Swaps in a minibinder against a bacterial GNAT acetyltransferase

The target is a bacterial N-acetyltransferase of the GNAT family, possibly one domain of a larger protein. Its site is a mostly helical surface, bordered by a strand and a loop, where nonpolar side chains lie among arginines.

Target sequence: MNRRPASCAQPAAPGSGPVAPGLRRPSTSTAETVLRPATEADVGAVTHCVTAAYEHYRARLGRMPAPMLQDYKEVIRRHEVFVALADQSLCGVVVLKRTEEGFLLDNVAVSPAAQGSGIGRRLLQLAEQRARAAGYDAIYLYTHEKMLENRALYARIGYEEFARRTERGLARVYLRKRLGPARLSPAC

Starting binder, 65 residues: MDLKKPKKIYEEMMKQLDPEYRKVYKELYEQLLENAGNPEEAEFYFEVMIALYEINQKEREEKKQ

This is the structural model for those sequences.
Amino acid sequence: MNRRPASCAQPAAPGSGPVAPGLRRPSTSTAETVLRPATEADVGAVTHCVTAAYEHYRARLGRMPAPMLQDYKEVIRRHEVFVALADQSLCGVVVLKRTEEGFLLDNVAVSPAAQGSGIGRRLLQLAEQRARAAGYDAIYLYTHEKMLENRALYARIGYEEFARRTERGLARVYLRKRLGPARLSPAC
Amino acid sequence: MDLKKPKKIYEEMMKQLDPEYRKVYKELYEQLLENAGNPEEAEFYFEVMIALYEINQKEREEKKQ
């Protein structure tokens, strides 16, 4: 009997989808903040960052949020993953997936110590850039309907609800932000 | 940051929110207060508070139908 596959395959209830990254403390430094693709060498640090970012949900909900259960070695191998480093310390992660329904913002996590430093906003901007570069005119996500803070944050930055679905017992709100075509900007 | 306008809006909107929204709205206001020394961040929290209120009002109108 193998218990590990069942636990790894089951996303947690409330908190599925991205954690809202917009809450931050005043910035202490941005001198060496770097965004780059993840590599397999980052698996441990990515896992730690996601775990730290979602810990308050686990304690409050009594179950593991889905991002805390993912195999980040496989996620990094199969999908687009970017990391944010502040002073060479990994403090943010974004996971992007191409699905049958479009370009998915699967997970965005910022460590508690770096929240409020603008890193989450930069990761969300990178996600939009990647969607445009891949030829998509929209980026989408889903979150539990009771994640009211997430819904408000994404609404404020231009996401609009386009569907509600019950999936694996989870009441999900699907949000989409329309994007312009990729631009030839010298800065990017 | 001048907190008079956000405080007045907070008090007015809180009266109109459904119970499940009030807790989140209060938490956002607490973040606004903690960031009062950083106008850009305080304004961000204020804008998220407005968006939360608008979501609740839209859902209320949908329930009336």

Nothing here is measured: the structures are predictions, and each swap's effect is inferred from how a model rates the interface. Every step starts from the incumbent, the best design so far.

Step 1 is E20→Q/E59→P, which scores far below the starting design. Binder E20, in helix 2, only grazes target L148, while E59, in helix 3, forms salt bridges with target R151 and R164. The model cannot place the variant reliably. Proline removes the charge and tends to disrupt helices, a plausible cause, though the swaps are not separated.

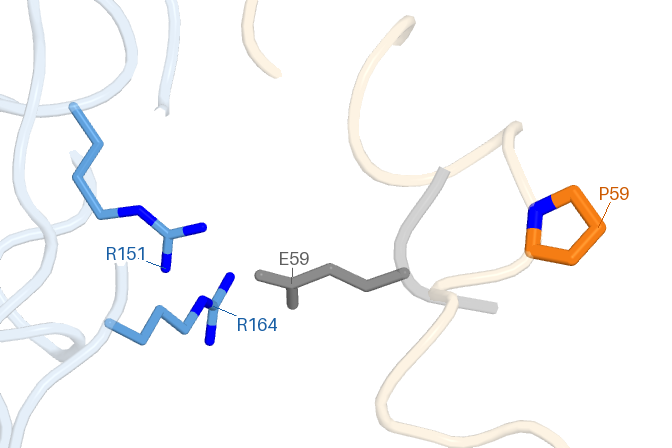
E59→P near target R151 and R164, overlaid on the earlier pose, with the old side chain gray, the new one orange and target residues blue. Dashes in these pictures mark polar contacts in a single prediction; the discussion ignores those that don't recur across predictions.

Step 2, E47→D/N56→H, ranks higher and becomes the incumbent. Both positions lie in helix 3. The shorter aspartate keeps glutamate's packing and salt bridge with target R156, and position 56 has no lasting contact before or after. The contacts do not explain the gain or say which swap supplies it.

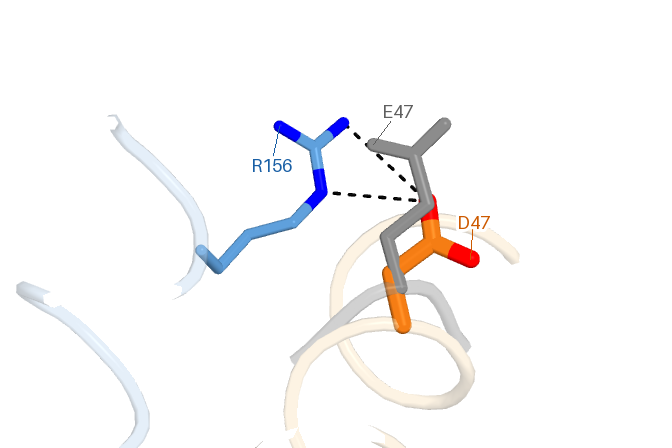
E47→D beside target R156.

With Y21→N in step 3, the design is far less likely to bind, by the model. The tyrosine in helix 2 rests against target L148, and without it no dependable pose emerges. Asparagine is probably too small and polar to cover the leucine as an aromatic ring does.

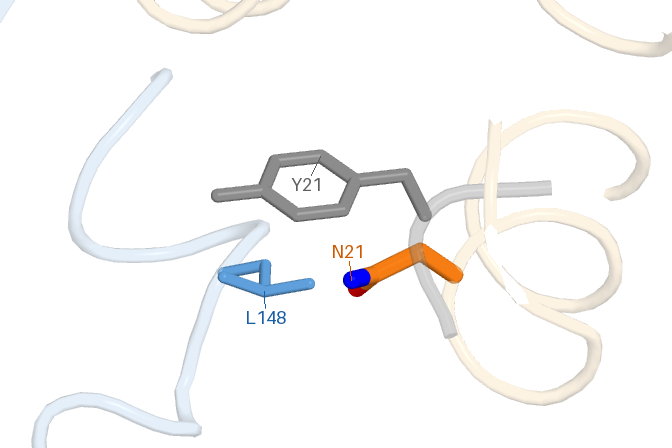
Y21→N beside target L148, with the variant laid onto the earlier pose.

Step 4 tries E27→Q and scores level with the incumbent, which stays. This helix 2 glutamate pairs with target R60 but also lies near the like charge of target E149. Glutamine holds no steady contact, and the pose shifts. Losing an attraction and a repulsion together may roughly cancel.

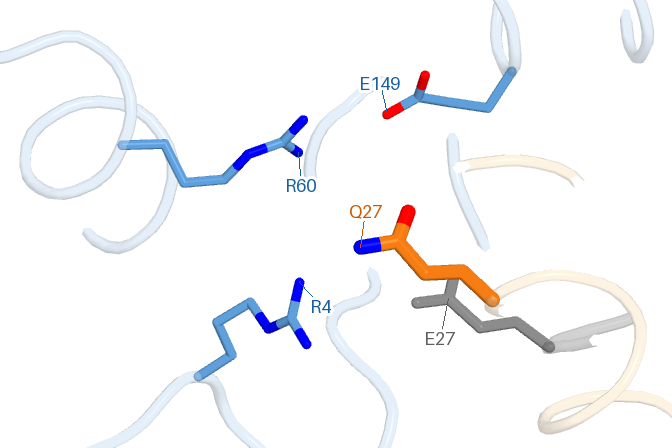
E27→Q with target R4, R60 and E149.

V24→N, step 5, ranks far lower. From helix 2, the valine presses against target L148 and E149; the asparagine variant has no trustworthy placement. The two side chains are similar in size, so the likely trouble is an amide that must shed water to sit against leucine.

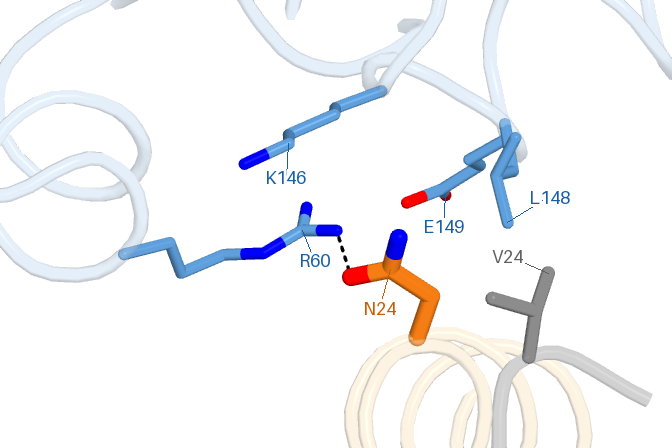
V24→N with target R60, K146, L148 and E149.

Step 6 makes Y45→D, which scores above the incumbent and is carried forward. Neither residue at this helix 3 position keeps a contact with the target, but the neighbouring binder F44 gains packing against target I157. The benefit may be indirect, through the seating of that ring or through added negative charge near an arginine-rich surface.

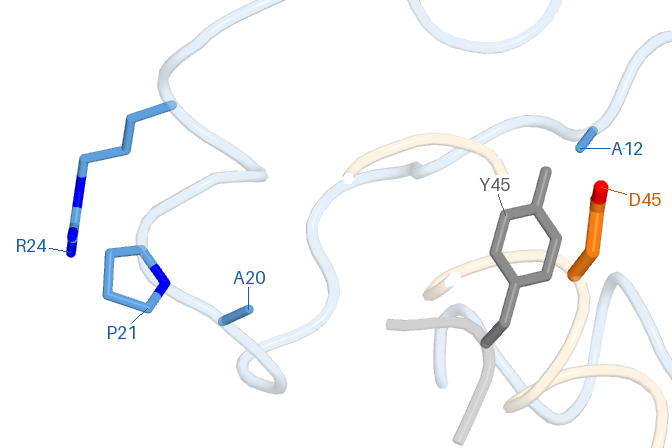
Y45→D with target A12, A20, P21 and R24.

In step 7, E20→Y/D45→N/E59→D ranks lower. The new tyrosine lies against target L148 and hydrogen-bonds to the backbone of target K146, while position 45 stays out of contact. Binder D59 retains the bridges to target R151 and R164, and binder E62 adds one to the latter. However, the pose shifts and binder L52 leaves target A152. That loss, or the missing charge at 45, may outweigh the new contacts.

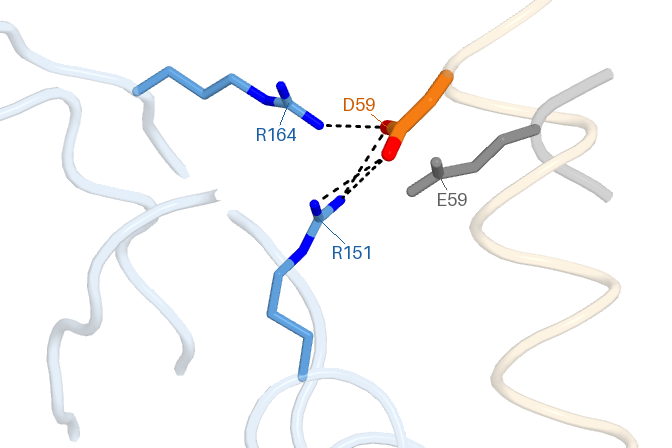
E59→D beside target R151 and R164.

Step 8, Y53→F, leaves the ranking about unchanged and is not kept. The pose moves, but neither ring at this helix 3 position engages the target steadily, so the hydroxyl seems to matter little.

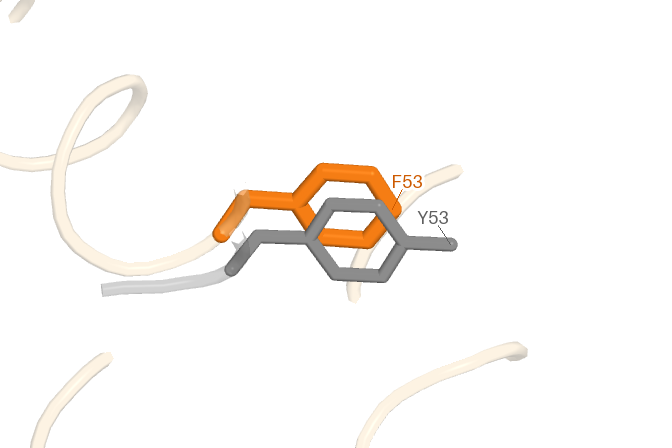
Y53→F, with no target residue near enough to draw.

Step 9 combines F44→I/D47→T/E59→M and scores far below the incumbent. Beforehand, binder F44 lies against target R156 and I157, binder D47 pairs with that same arginine, and binder E59 bridges target R151 and R164. Afterwards the model finds no convincing pose. Helix 3 loses a broad ring and two acids at once, and any of them could account for the drop.

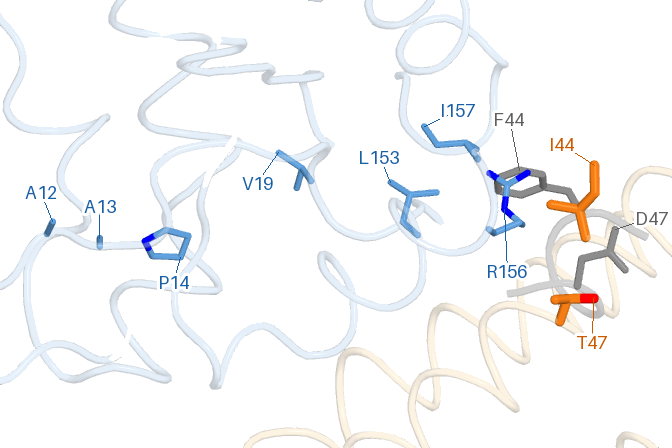
F44→I/D47→T with target residues including L153, R156 and I157.

The model rates step 10, A51→G/I55→Q/E59→M, far less likely to bind. In the incumbent, A51 and I55 of helix 3 sit against target A152, with the isoleucine also reaching target R151. The variant's placement is uncertain. Glycine removes a methyl and loosens helices, glutamine makes a nonpolar contact polar, and methionine cannot form salt bridges; all three may contribute.

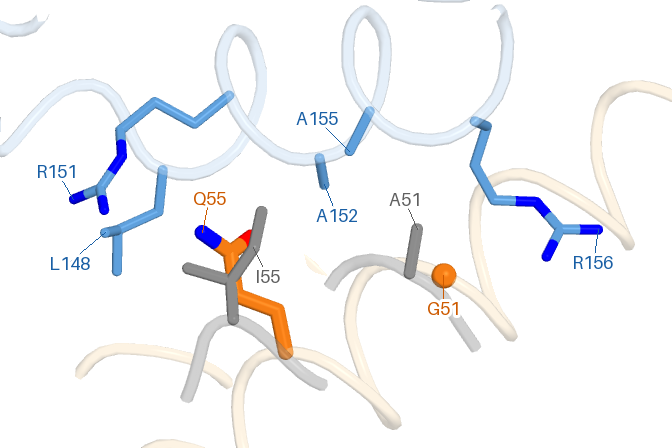
A51→G/I55→Q with target L148, R151, A152, A155 and R156.

Step 11, Y21→V/E41→K/E59→V, ranks far lower. It removes the ring on target L148, reverses the helix 3 charge that pairs with target R121, and takes away the acid facing target R151 and R164. No reliable pose remains. Step 3 makes the tyrosine a suspect, but the charge changes could matter as much.

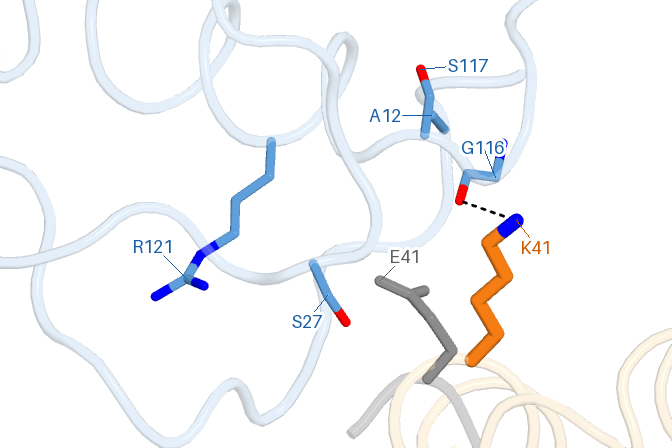
E41→K with target residues including G116, S117 and R121.

For step 12, E20→Y/N38→F/E41→R scores below the incumbent. Binder Y20 meets target K146 and L148, again with the backbone hydrogen bond. In the binder's loop, F38 leans on target R25, where asparagine only brushed target S27. Binder R41 gives up the bridge to target R121 and merely skims target L23 and G116. As in step 7, the pose shifts and binder L52 leaves target A152, suggesting that extra contacts at the edge do not repay such losses.

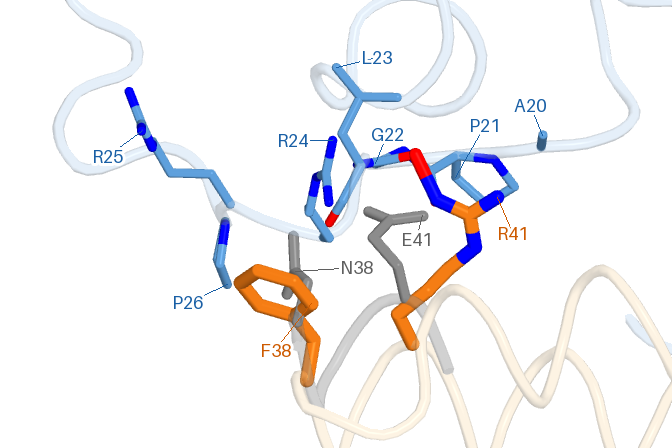
N38→F/E41→R beside the target stretch from A20 to P26.

F44→M/L52→M/E59→K, in step 13, ranks far lower. Binder position 44 trades its hold on target R156 and I157 for a glancing touch of target R121. Binder M52 keeps target L148 but exchanges target A152 for E149, and binder K59 has neither salt bridge. In the shifted pose, binder Y21 gains target K146 and binder H56 reaches target L148, which binder V24 loses. Helix 3 appears to slip once its ring and this acid are gone.

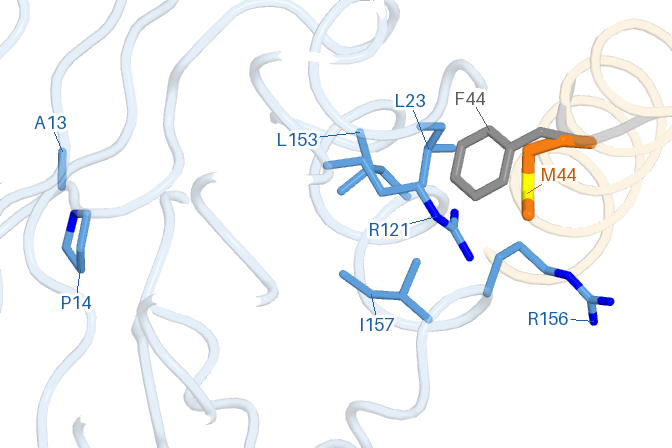
F44→M with target residues including R121, L153, R156 and I157.

Step 14 brings E20→K/E40→R/D45→N, and predicted binding becomes far less likely. The original acids hardly meet the target: binder E20 grazes target L148, E40 in helix 3 grazes target R25 and R121, and binder D45 has no regular partner. Even so, the variant cannot be placed with confidence. Direct contacts explain little; a more positive binder may be repelled by the site's arginines.

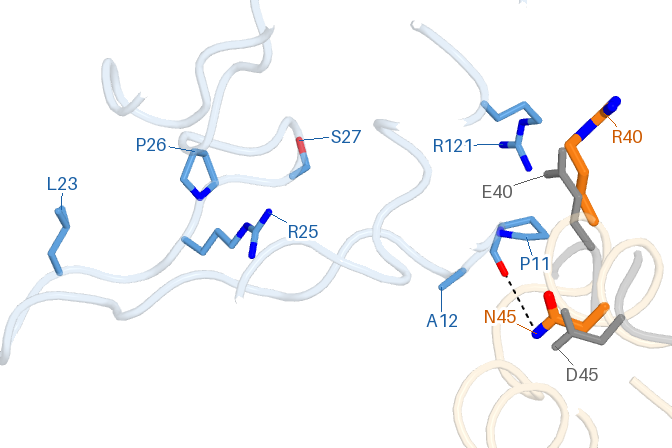
E40→R/D45→N with target residues including R25, S27 and R121.

In step 15, E40→D/E41→K/F44→I scores far below the incumbent. Binder D40 still brushes target R25, but binder K41 loses the bridge to target R121 and lands against the like charge of target R24. Binder I44 touches target R24 and R156 without reaching I157. The shifted pose puts binder L28 on target E149 and binder E59 near another acid, target E161. The charge reversal and the lost ring are the likeliest causes.

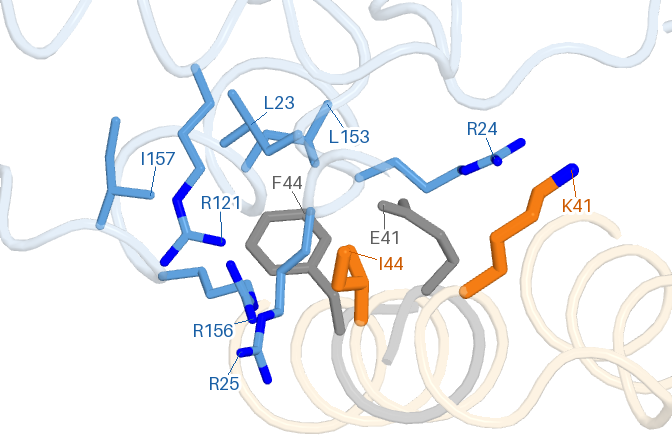
E41→K/F44→I with target residues including R24, R121, R156 and I157.

Step 16, P6→V/Y25→L/E27→Q, ranks higher and replaces the incumbent. Position 6 is in helix 1 and the others are in helix 2; none has a steady target contact on either side of this comparison. The pose shifts, and binder E20 now settles against target L148. Replacing a helical proline or adjusting internal packing might help the fold present its binding face. E27→Q alone was neutral in an earlier background, and no single swap can take the credit.

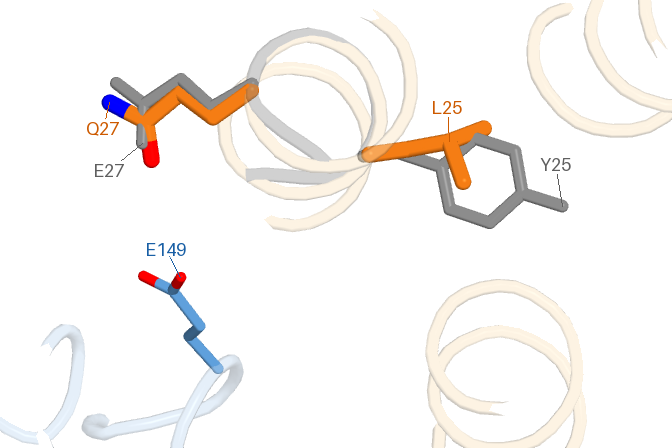
Y25→L/E27→Q near target E149, with the old binder laid onto the new pose.

Step 17 is E20→M/V48→S/A51→V, far less likely to bind according to the model. In the incumbent, E20 rests on target L148, V48 of helix 3 nestles among target A152, L153 and R156, and binder A51 faces target A152. The variant yields no credible pose. Serine may be too polar for that patch and valine too bulky for the alanine's place, while methionine's share is unknown.

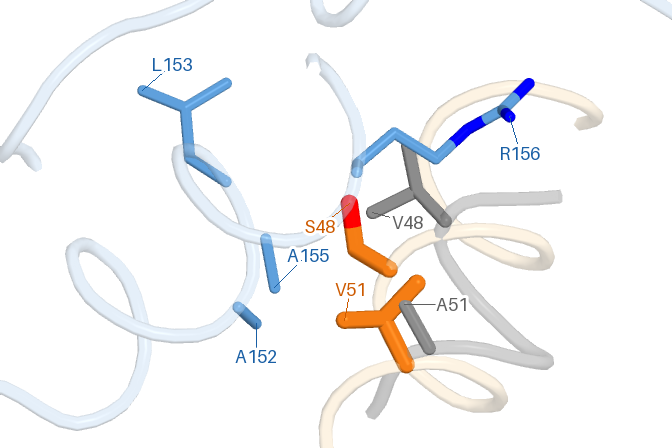
V48→S/A51→V with target A152, L153, A155 and R156.

The best design is the one from step 16. It carries P6→V/Y25→L/E27→Q/Y45→D/E47→D/N56→H, ranks far higher than the start and has a confidently predicted interface.

Final sequence: MDLKKVKKIYEEMMKQLDPEYRKVLKQLYEQLLENAGNPEEAEFDFDVMIALYEIHQKEREEKKQ

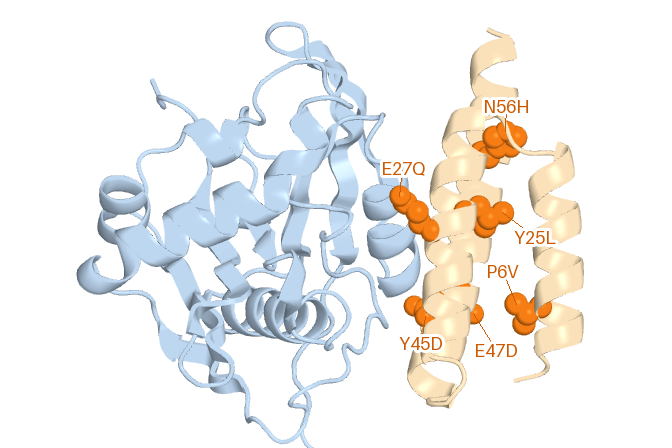
The final complex, with the target pale blue, the binder pale orange and the side chains that differ from the start as orange spheres.

The predictions favor a nonpolar binder face flanked by acids. On helix 2, that means an aromatic Y21 and a nonpolar V24 over target L148, each supported by a single swap. On helix 3, it means the F44 ring against target P21, R121, L153, R156 and I157, with V48, a small A51, L52 and I55 gathered around target A152. Binder acids at 41, 47 and 59 meet target R121, R156 and the R151 and R164 pair, respectively. These helix 3 preferences rest on combined swaps and are less certain individually.

The model disfavors designs that put polar residues in the nonpolar patch, add positive charge toward the arginines, place proline or glycine in helix 3, or gain edge contacts at the expense of central packing. Its preferred designs keep the chemistry of the main contacts and change mostly residues outside them.